# Substitutions in a nanobody against an FMN reductase-like protein

The target was an NADPH-dependent FMN reductase-like domain-containing protein from Bacteroidota, and the binder was a 117-residue nanobody (VHH).

Target sequence: MKVEYYLTVSGSPHPDSANSRLLAALAALSPVATKSSFPVDHLPLFQPSLDQSPLSPSVIEWRRDWELARAVVISTPAYLDNLPGVLKNALDWLTTPGVAQDKPVLALTFCPHAPRGAHAMESLLWSLQALGTRVVAQLPCYQNEVSFDKNGDIEAGPEREILTEALRLLP

Starting nanobody: QLQLVESGGGLVQAGGSLRLSCTASGSTIVQGWFRQGPGKEREFVAVIRVSDGSTYYVDSVKGRFTISRDNAKNTLYLQMNSLKSEDTAVYYCAAVRSTGNWLRYYWGKGTRVTVSS

Predicted starting complex, target first:
């Protein structure tokens, strides 16, 4: 029997990054088990000529994570008012037809404060649309508005409830 | 465009009670109350999830304030009991609504509550 999970993808995959911490905290709010993706900064640089056998083991694992996931939750910072290069590169590896097609996606930015990240969100949405994913919601989140307790869980407040409801929009 | 209209603010003696209302012009997924005291930043007071009615409060108001909704009237309430002078603030109704898959915040104009000793 196939294990059903939400795949979490951080645009800044270091475990201590704000986006990785947010995604880890969402596991406690999720009605469905979550799995952290293969770290996007460990993928080789995409070249169309490399998208053929033999594939790097990291690309195989990355594509398998997307293929098997029930839905994907992406959280990203903004670098130079755009996506981190490592996240864009990871998305490029999904251009192979069928891998991301119709995959439900919850798209989050998690930047220090409003209104940072608006262009990164738009860029993310363009790539997700080009991949044929099904974005169910997009939500800009801000680090100065989300507090974490000693266990790494999101403290009580409006942002926790909004994120909980956003997760419920996933199948 | 969601509109939020608060009412029920006023002057009340310490130890007294007051009930705030907020009527929303459309559907929401999360609603809440925030307040801003003189010279202070806006702070969270209470929130309710529309889907299941779950509620959460800032520690300073637990046991004294109750958030609730009338689903039929699309109206949010805040019952404030045992009021203290530190509860003096402008109280803002807030809501989150999904519009074109964007989750967006909306705010009311606020209603003033003054607690006198």
């Amino acid at each position: 029997m196939k294990v059903e999970y939400y795949l979490t993808v951080s645009g800044s995959p270091h475990p201590d990054s704000a986006n990785s911490r947010l995604l880890a905290a969402l596991a406690a709010l999720s009605p469905v088990a979550t799995k952290s993706s293969f770290p996007v900064d460990h993928l080789p640089l995409f070249q169309p000529s490399l998208d053929q056998s033999p594939l790097s083991p990291s690309v195989i694992e990355w594509r398998r994570d997307w293929e098997l996931a029930r839905a994907v939750v992406i959280s990203t910072p903004a670098y130079l008012d755009n996506l981190p290069g490592v996240l864009k590169n990871a998305l490029d590896w999904l251009t192979t037809p069928g891998v991301a097609q119709d995959k439900p996606v919850l798209a989050l930015t998690f930047c220090p404060h409003a209104p940072r990240g608006a262009h990164a969100m738009e860029s993310l949405l363009w790539s997700l649309q080009a991949l044929g994913t099904r974005v169910v919601a997009q939500l800009p989140c801000y680090q100065n508005e989300v507090s974490f307790d000693k266990n790494g869980d999101i403290e009580a407040g409006p942002e926790r409830e909004i994120l909980t409801e956003a997760l419920r929009l996933l199948p | 465009q969601l509109q939020l209209v608060e009412s029920g603010g006023g002057l009340v003696q310490a130890g007294g009670s007051l009930r705030l209302s907020c009527t929303a012009s459309g559907s929401t997924i999360v609603q809440g109350w925030f307040r801003q005291g003189p010279g202070k930043e806006r702070e969270f007071v209470a929130v309710i999830r529309v889907s299941d009615g779950s509620t959460y409060y800032v520690d300073s108001v637990k046991g004294r304030f109750t958030i609730s909704r009338d689903n039929a009237k699309n109206t949010l309430y805040l019952q404030m009991n045992s009021l203290k002078s530190e509860d003096t603030a402008v109280y803002y109704c807030a809501a989150v609504r999904s519009t074109g898959n964007w989750l967006r915040y909306y705010w009311g104009k606020g209603t003033r509550v003054t607690v006198s000793s």

Residues are numbered sequentially along each chain, not by an antibody scheme. Each variant's structure and change in binding were predicted by computer, not measured.

The site on the target comprised a helix spanning P158 to L169, a strand from A137 to P140, and the loop residues V135, V136 and G157. The helix offered acidic side chains (E159, E161, E165), basic ones (R160, R168) and nonpolar ones (I162, A166, L169). Each variant was made from the best design so far, called the parent sequence.

## 1. D52E + W102Q

The D52E + W102Q variant was dropped, as it was predicted to bind far worse. Binder D52 had formed a salt bridge with target R168, while binder W102 lay against target M121, L125, Q138 and P140. Glutamate keeps the charge on a longer arm, and glutamine replaces a broad ring with a polar amide. The variant could not be placed reliably on the target, and neither substitution could be blamed alone.

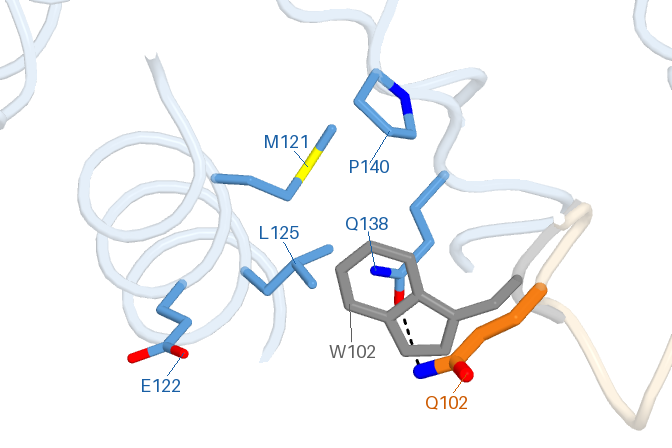
W102Q near target M121, L125, Q138 and P140, with the old side chain gray, the new one orange and target residues blue. Throughout, dashed lines are the polar contacts of just the one model drawn; the discussion ignores those that don't recur across predictions.

## 2. W102Y

The W102Y complex was modelled as less tight than that of the parent sequence. Its arrangement was uncertain, leaving no new contacts to inspect. Tyrosine is still aromatic, but its hydroxyl may have suited the largely nonpolar patch around target M121, L125 and P140 poorly.

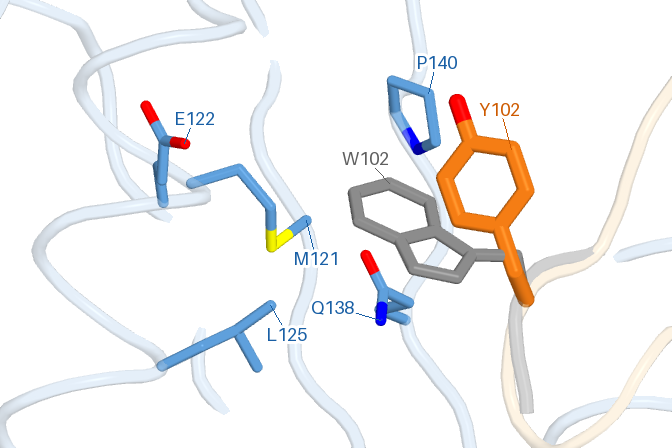
W102Y beside target M121, L125, Q138 and P140.

## 3. V30L

The binder received V30L, and the predicted outcome was a large decline in binding. V30 had nestled against E161, I162 and E165 on the target helix. Leucine is just one carbon larger, yet no dependable complex emerged, suggesting little spare room there.

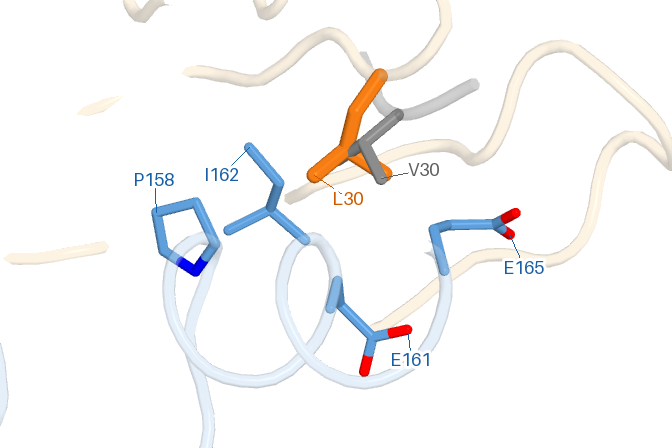
V30L with target P158, E161, I162 and E165.

## 4. L103W

With L103W, computed binding deteriorated sharply. Binder L103 had touched both the target strand (A137, L139) and the helix (A166), while its backbone hydrogen-bonded to that of target Q138. The variant's position was unresolved, but a bulky indole plausibly could not fit between strand and helix while preserving that bond.

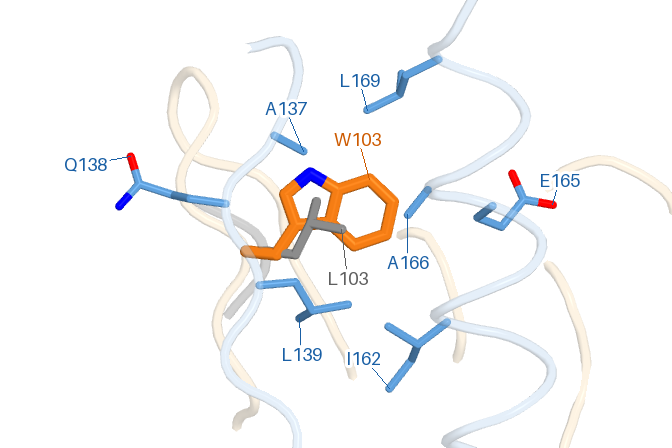
L103W among target A137, Q138, L139, A166 and L169.

## 5. D52P

In the prediction, D52P looked like a long step backward. Proline removed the charge that had paired with target R168, and its ring may also have distorted the binder loop carrying S51, a hydrogen-bond partner of target E165 and R168. Without a trustworthy complex, these explanations could not be separated.

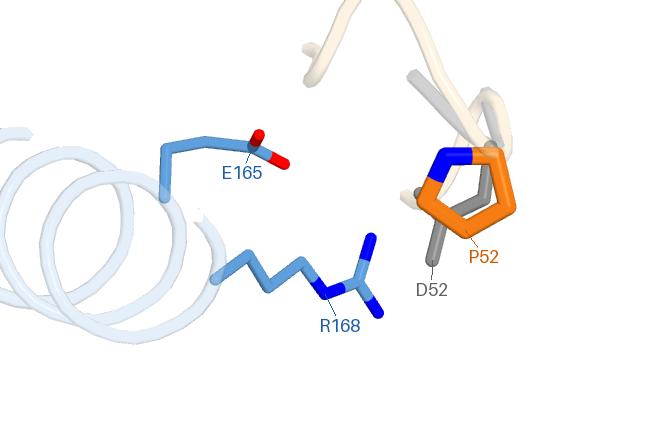
D52P laid onto the parent's pose, near target E165 and R168.

## 6. R49K + L103Q

The expected affinity of R49K + L103Q was far lower than that of the parent sequence. Binder R49 had made salt bridges to target E161 and E165, which lysine might span less well. Glutamine at binder position 103 put a polar group where leucine had met nonpolar residues. Either could have caused the loss, and no clear binding geometry was found.

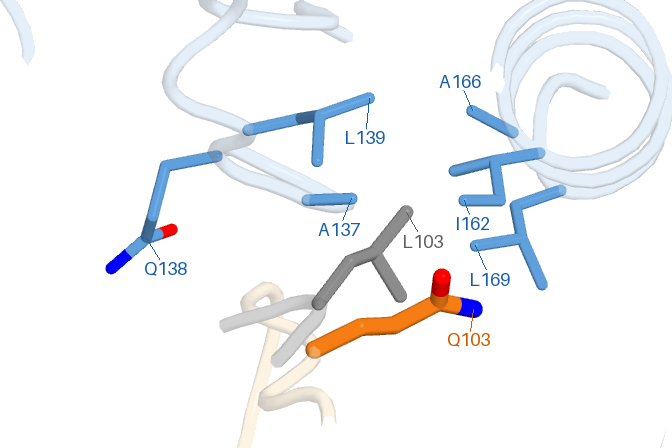
L103Q overlaid on the parent's pose, with target A137, Q138, L139 and A166.

## 7. I29W + V30M

The I29W + V30M variant was discarded, with much weaker predicted binding. Binder I29 had only grazed target E165, whereas V30 sat directly against the helix. Enlarging both may have crowded that surface, as suspected for V30L, although the new complex was too uncertain to show it.

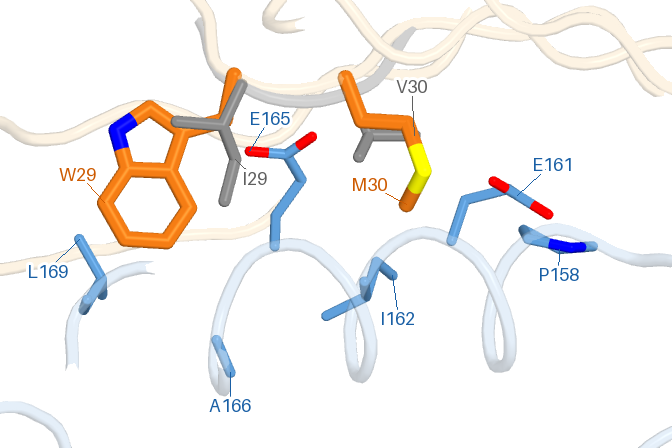
I29W + V30M laid onto the parent's pose, beside target E161, I162, E165 and L169.

## 8. L103W + Y105A

The complex with L103W + Y105A was computed to be much less tight, and had no well-defined arrangement. Alanine removed the binder ring that had rested on target I162. Since L103W had already fared badly alone, this result said little about Y105A except that it offered no rescue.

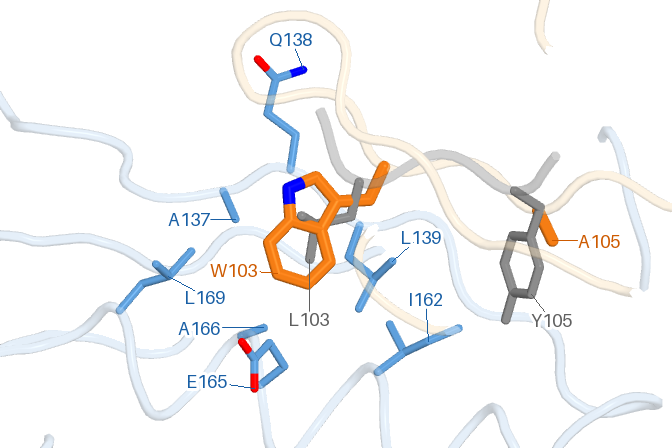
L103W + Y105A with target A137, L139, I162 and A166.

## 9. I29K + V96Y

Introducing I29K + V96Y brought a steep decline in predicted binding. Binder V96 had contacted target I162, where tyrosine may have been too large. Lysine at binder position 29 could in principle pair with target E165, but there was no reliable structure in which to judge either substitution.

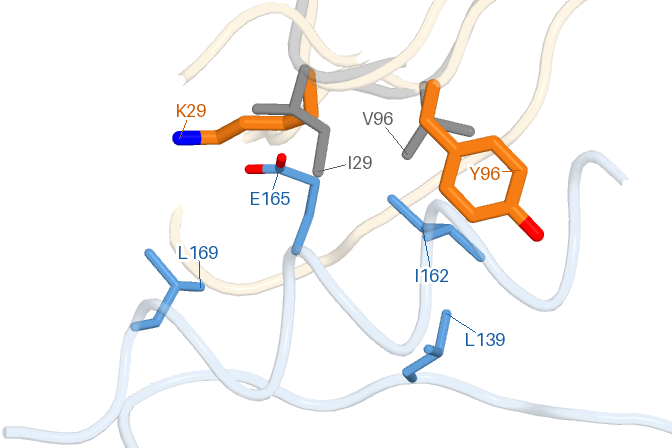
I29K + V96Y near target L139, I162, E165 and L169.

## 10. I29L

With I29L, modelled binding improved greatly, and this variant became the parent sequence. Binder I29 had brushed target E165; L29 brushed both E165 and L169. Elsewhere, binder F44 lost contact with target G157. Leucine's different branching may have fitted the helix better, but such small contact changes did not explain so large a gain.

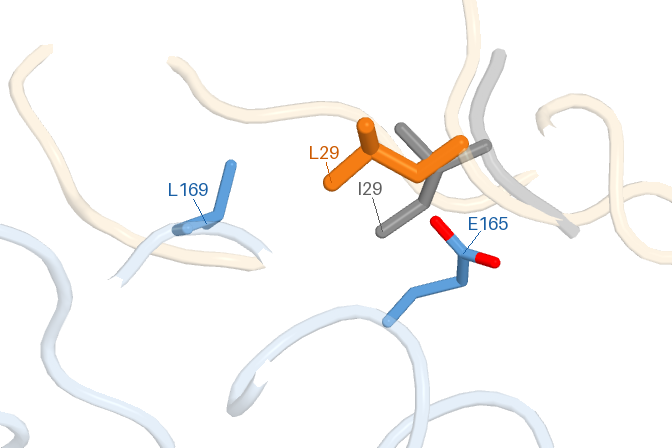
I29L beside target E165 and L169.

## 11. Y105A

Y105A, added to the I29L parent, looked like a major setback in the prediction. This time the removal of the ring from target I162 was tested alone, and the binder no longer had a convincing placement. A methyl group was probably too short to reach the target from this position.

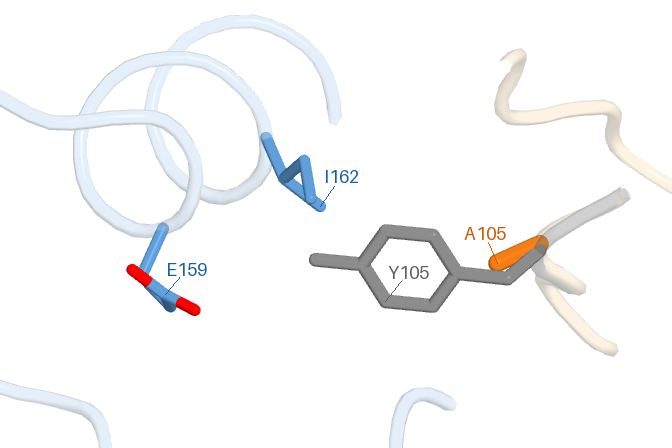
Y105A overlaid on the parent's pose, near target E159 and I162.

## 12. W102L

The predicted affinity of W102L was higher, so it was carried forward with I29L. Binder L102 kept tryptophan's contacts with target Q138 and P140 but gave up M121 and L125. Meanwhile, binder N101 gained a hydrogen bond to target Q138 and lost its contact with V136, and binder L103 reached target L169.

Given the decline with tyrosine, a compact, wholly nonpolar side chain may have let this loop settle better along the target strand. A residue that touched less of the target itself could thus have helped its neighbors.

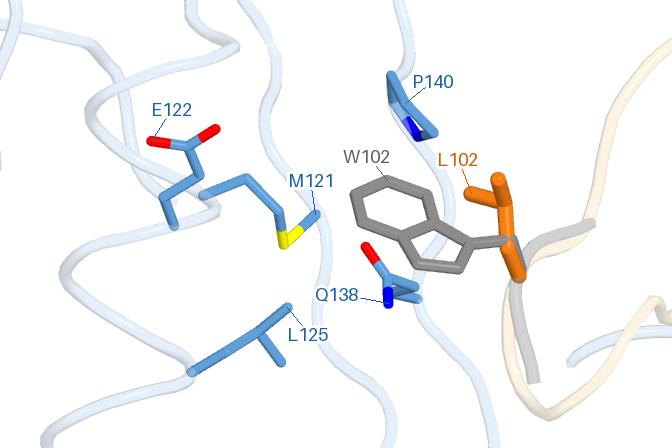
W102L with target M121, L125, Q138 and P140.

## 13. Q31M + Y105R

The Q31M + Y105R variant was a keeper, predicted to bind better, and both substitutions joined the parent sequence. Binder position 105 traded its contact with target I162 for a salt bridge to E159, using a reach and charge that alanine lacked. Neither Q31 nor M31 touched the target consistently. The salt bridge was therefore the more visible explanation, but neither substitution was tested alone.

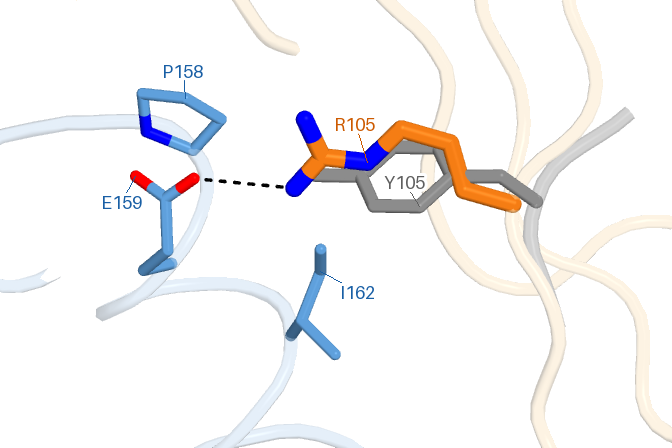
Y105R near target P158, E159 and I162.

## 14. V30R

The V30R complex was modelled as far less tight than that of the parent sequence, and its geometry was unsettled. Arginine would seem to complement target E161 and E165, but valine had fitted closely against them and I162. The extra bulk probably outweighed any attraction between charges.

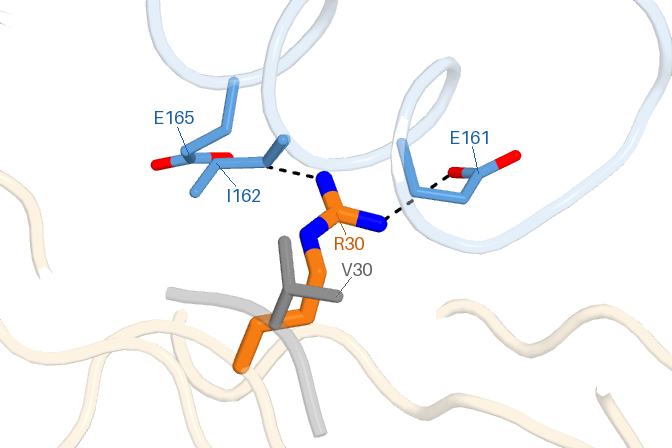
V30R beside target E161, I162 and E165.

## 15. N101D

The substitution N101D led to a decline in computed binding and was not kept. Binder D101 retained the hydrogen bonds to target Q138 and also pressed against that residue, but lost the bond to the backbone of target V135. Asparagine's amide can donate a hydrogen bond and charged aspartate cannot, which likely accounted for the loss.

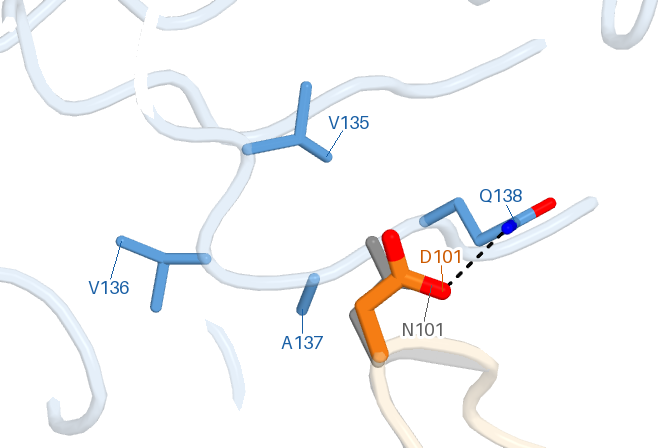
N101D along target V135, V136, A137 and Q138.

## 16. V30Y

With V30Y, predicted binding deteriorated severely, leaving the parent sequence unchanged. Binder Y30 touched target P158 in place of E161, I162 and E165. Binder R49 no longer lay against target E161 and T164, and binder S51 lost its hydrogen bond to target E165. New contacts from binder L103 to target I162, and from binder R105 to the backbone of target P140, did not compensate. The ring appeared to have shifted the binder on the helix.

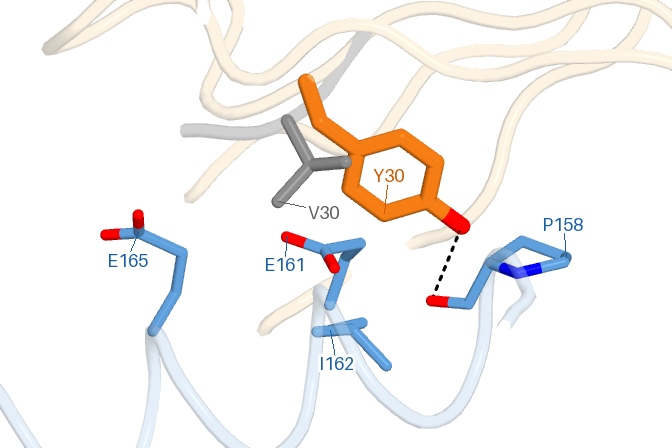
V30Y with target P158, E161, I162 and E165.

## The resulting design and the target's preferences

The best design carried I29L + Q31M + W102L + Y105R. It was predicted to bind far better than the starting nanobody, with a confidently modelled interface.

Final sequence: QLQLVESGGGLVQAGGSLRLSCTASGSTLVMGWFRQGPGKEREFVAVIRVSDGSTYYVDSVKGRFTISRDNAKNTLYLQMNSLKSEDTAVYYCAAVRSTGNLLRRYWGKGTRVTVSS

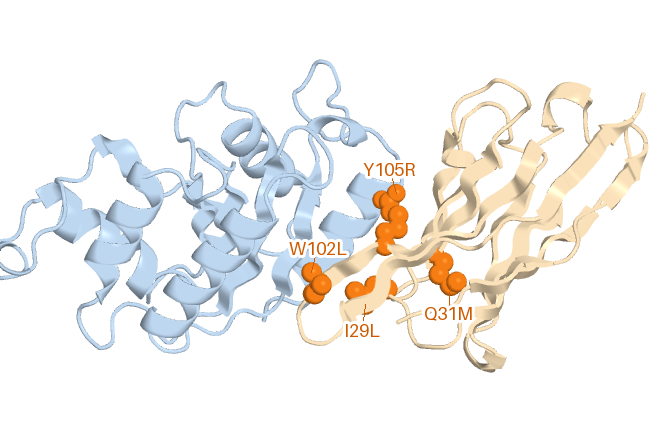
The whole final complex, with the target pale blue, the binder pale orange and side chains that differ from the start as orange spheres.

Against the target helix, the predictions favored a small nonpolar side chain at binder position 30, surrounded by complementary polar groups. Binder R49 paired with target E161 and E165, D52 with R168, and R105 with E159, while binder S51 hydrogen-bonded to E165 and R168. Binder F34, F44, V47, Y56 and V96 supplied further packing, though none was varied alone. Leucine was strongly preferred to isoleucine at position 29 despite its light contact.

Along the target strand, the predictions favored a hydrogen-bond donor at binder position 101 and leucines at 102 and 103, with the backbones of N101 and L103 bonded to that of target Q138. They argued against enlarging V30, and against proline at 52, aspartate at 101, tyrosine at 102, tryptophan at 103 and alanine at 105.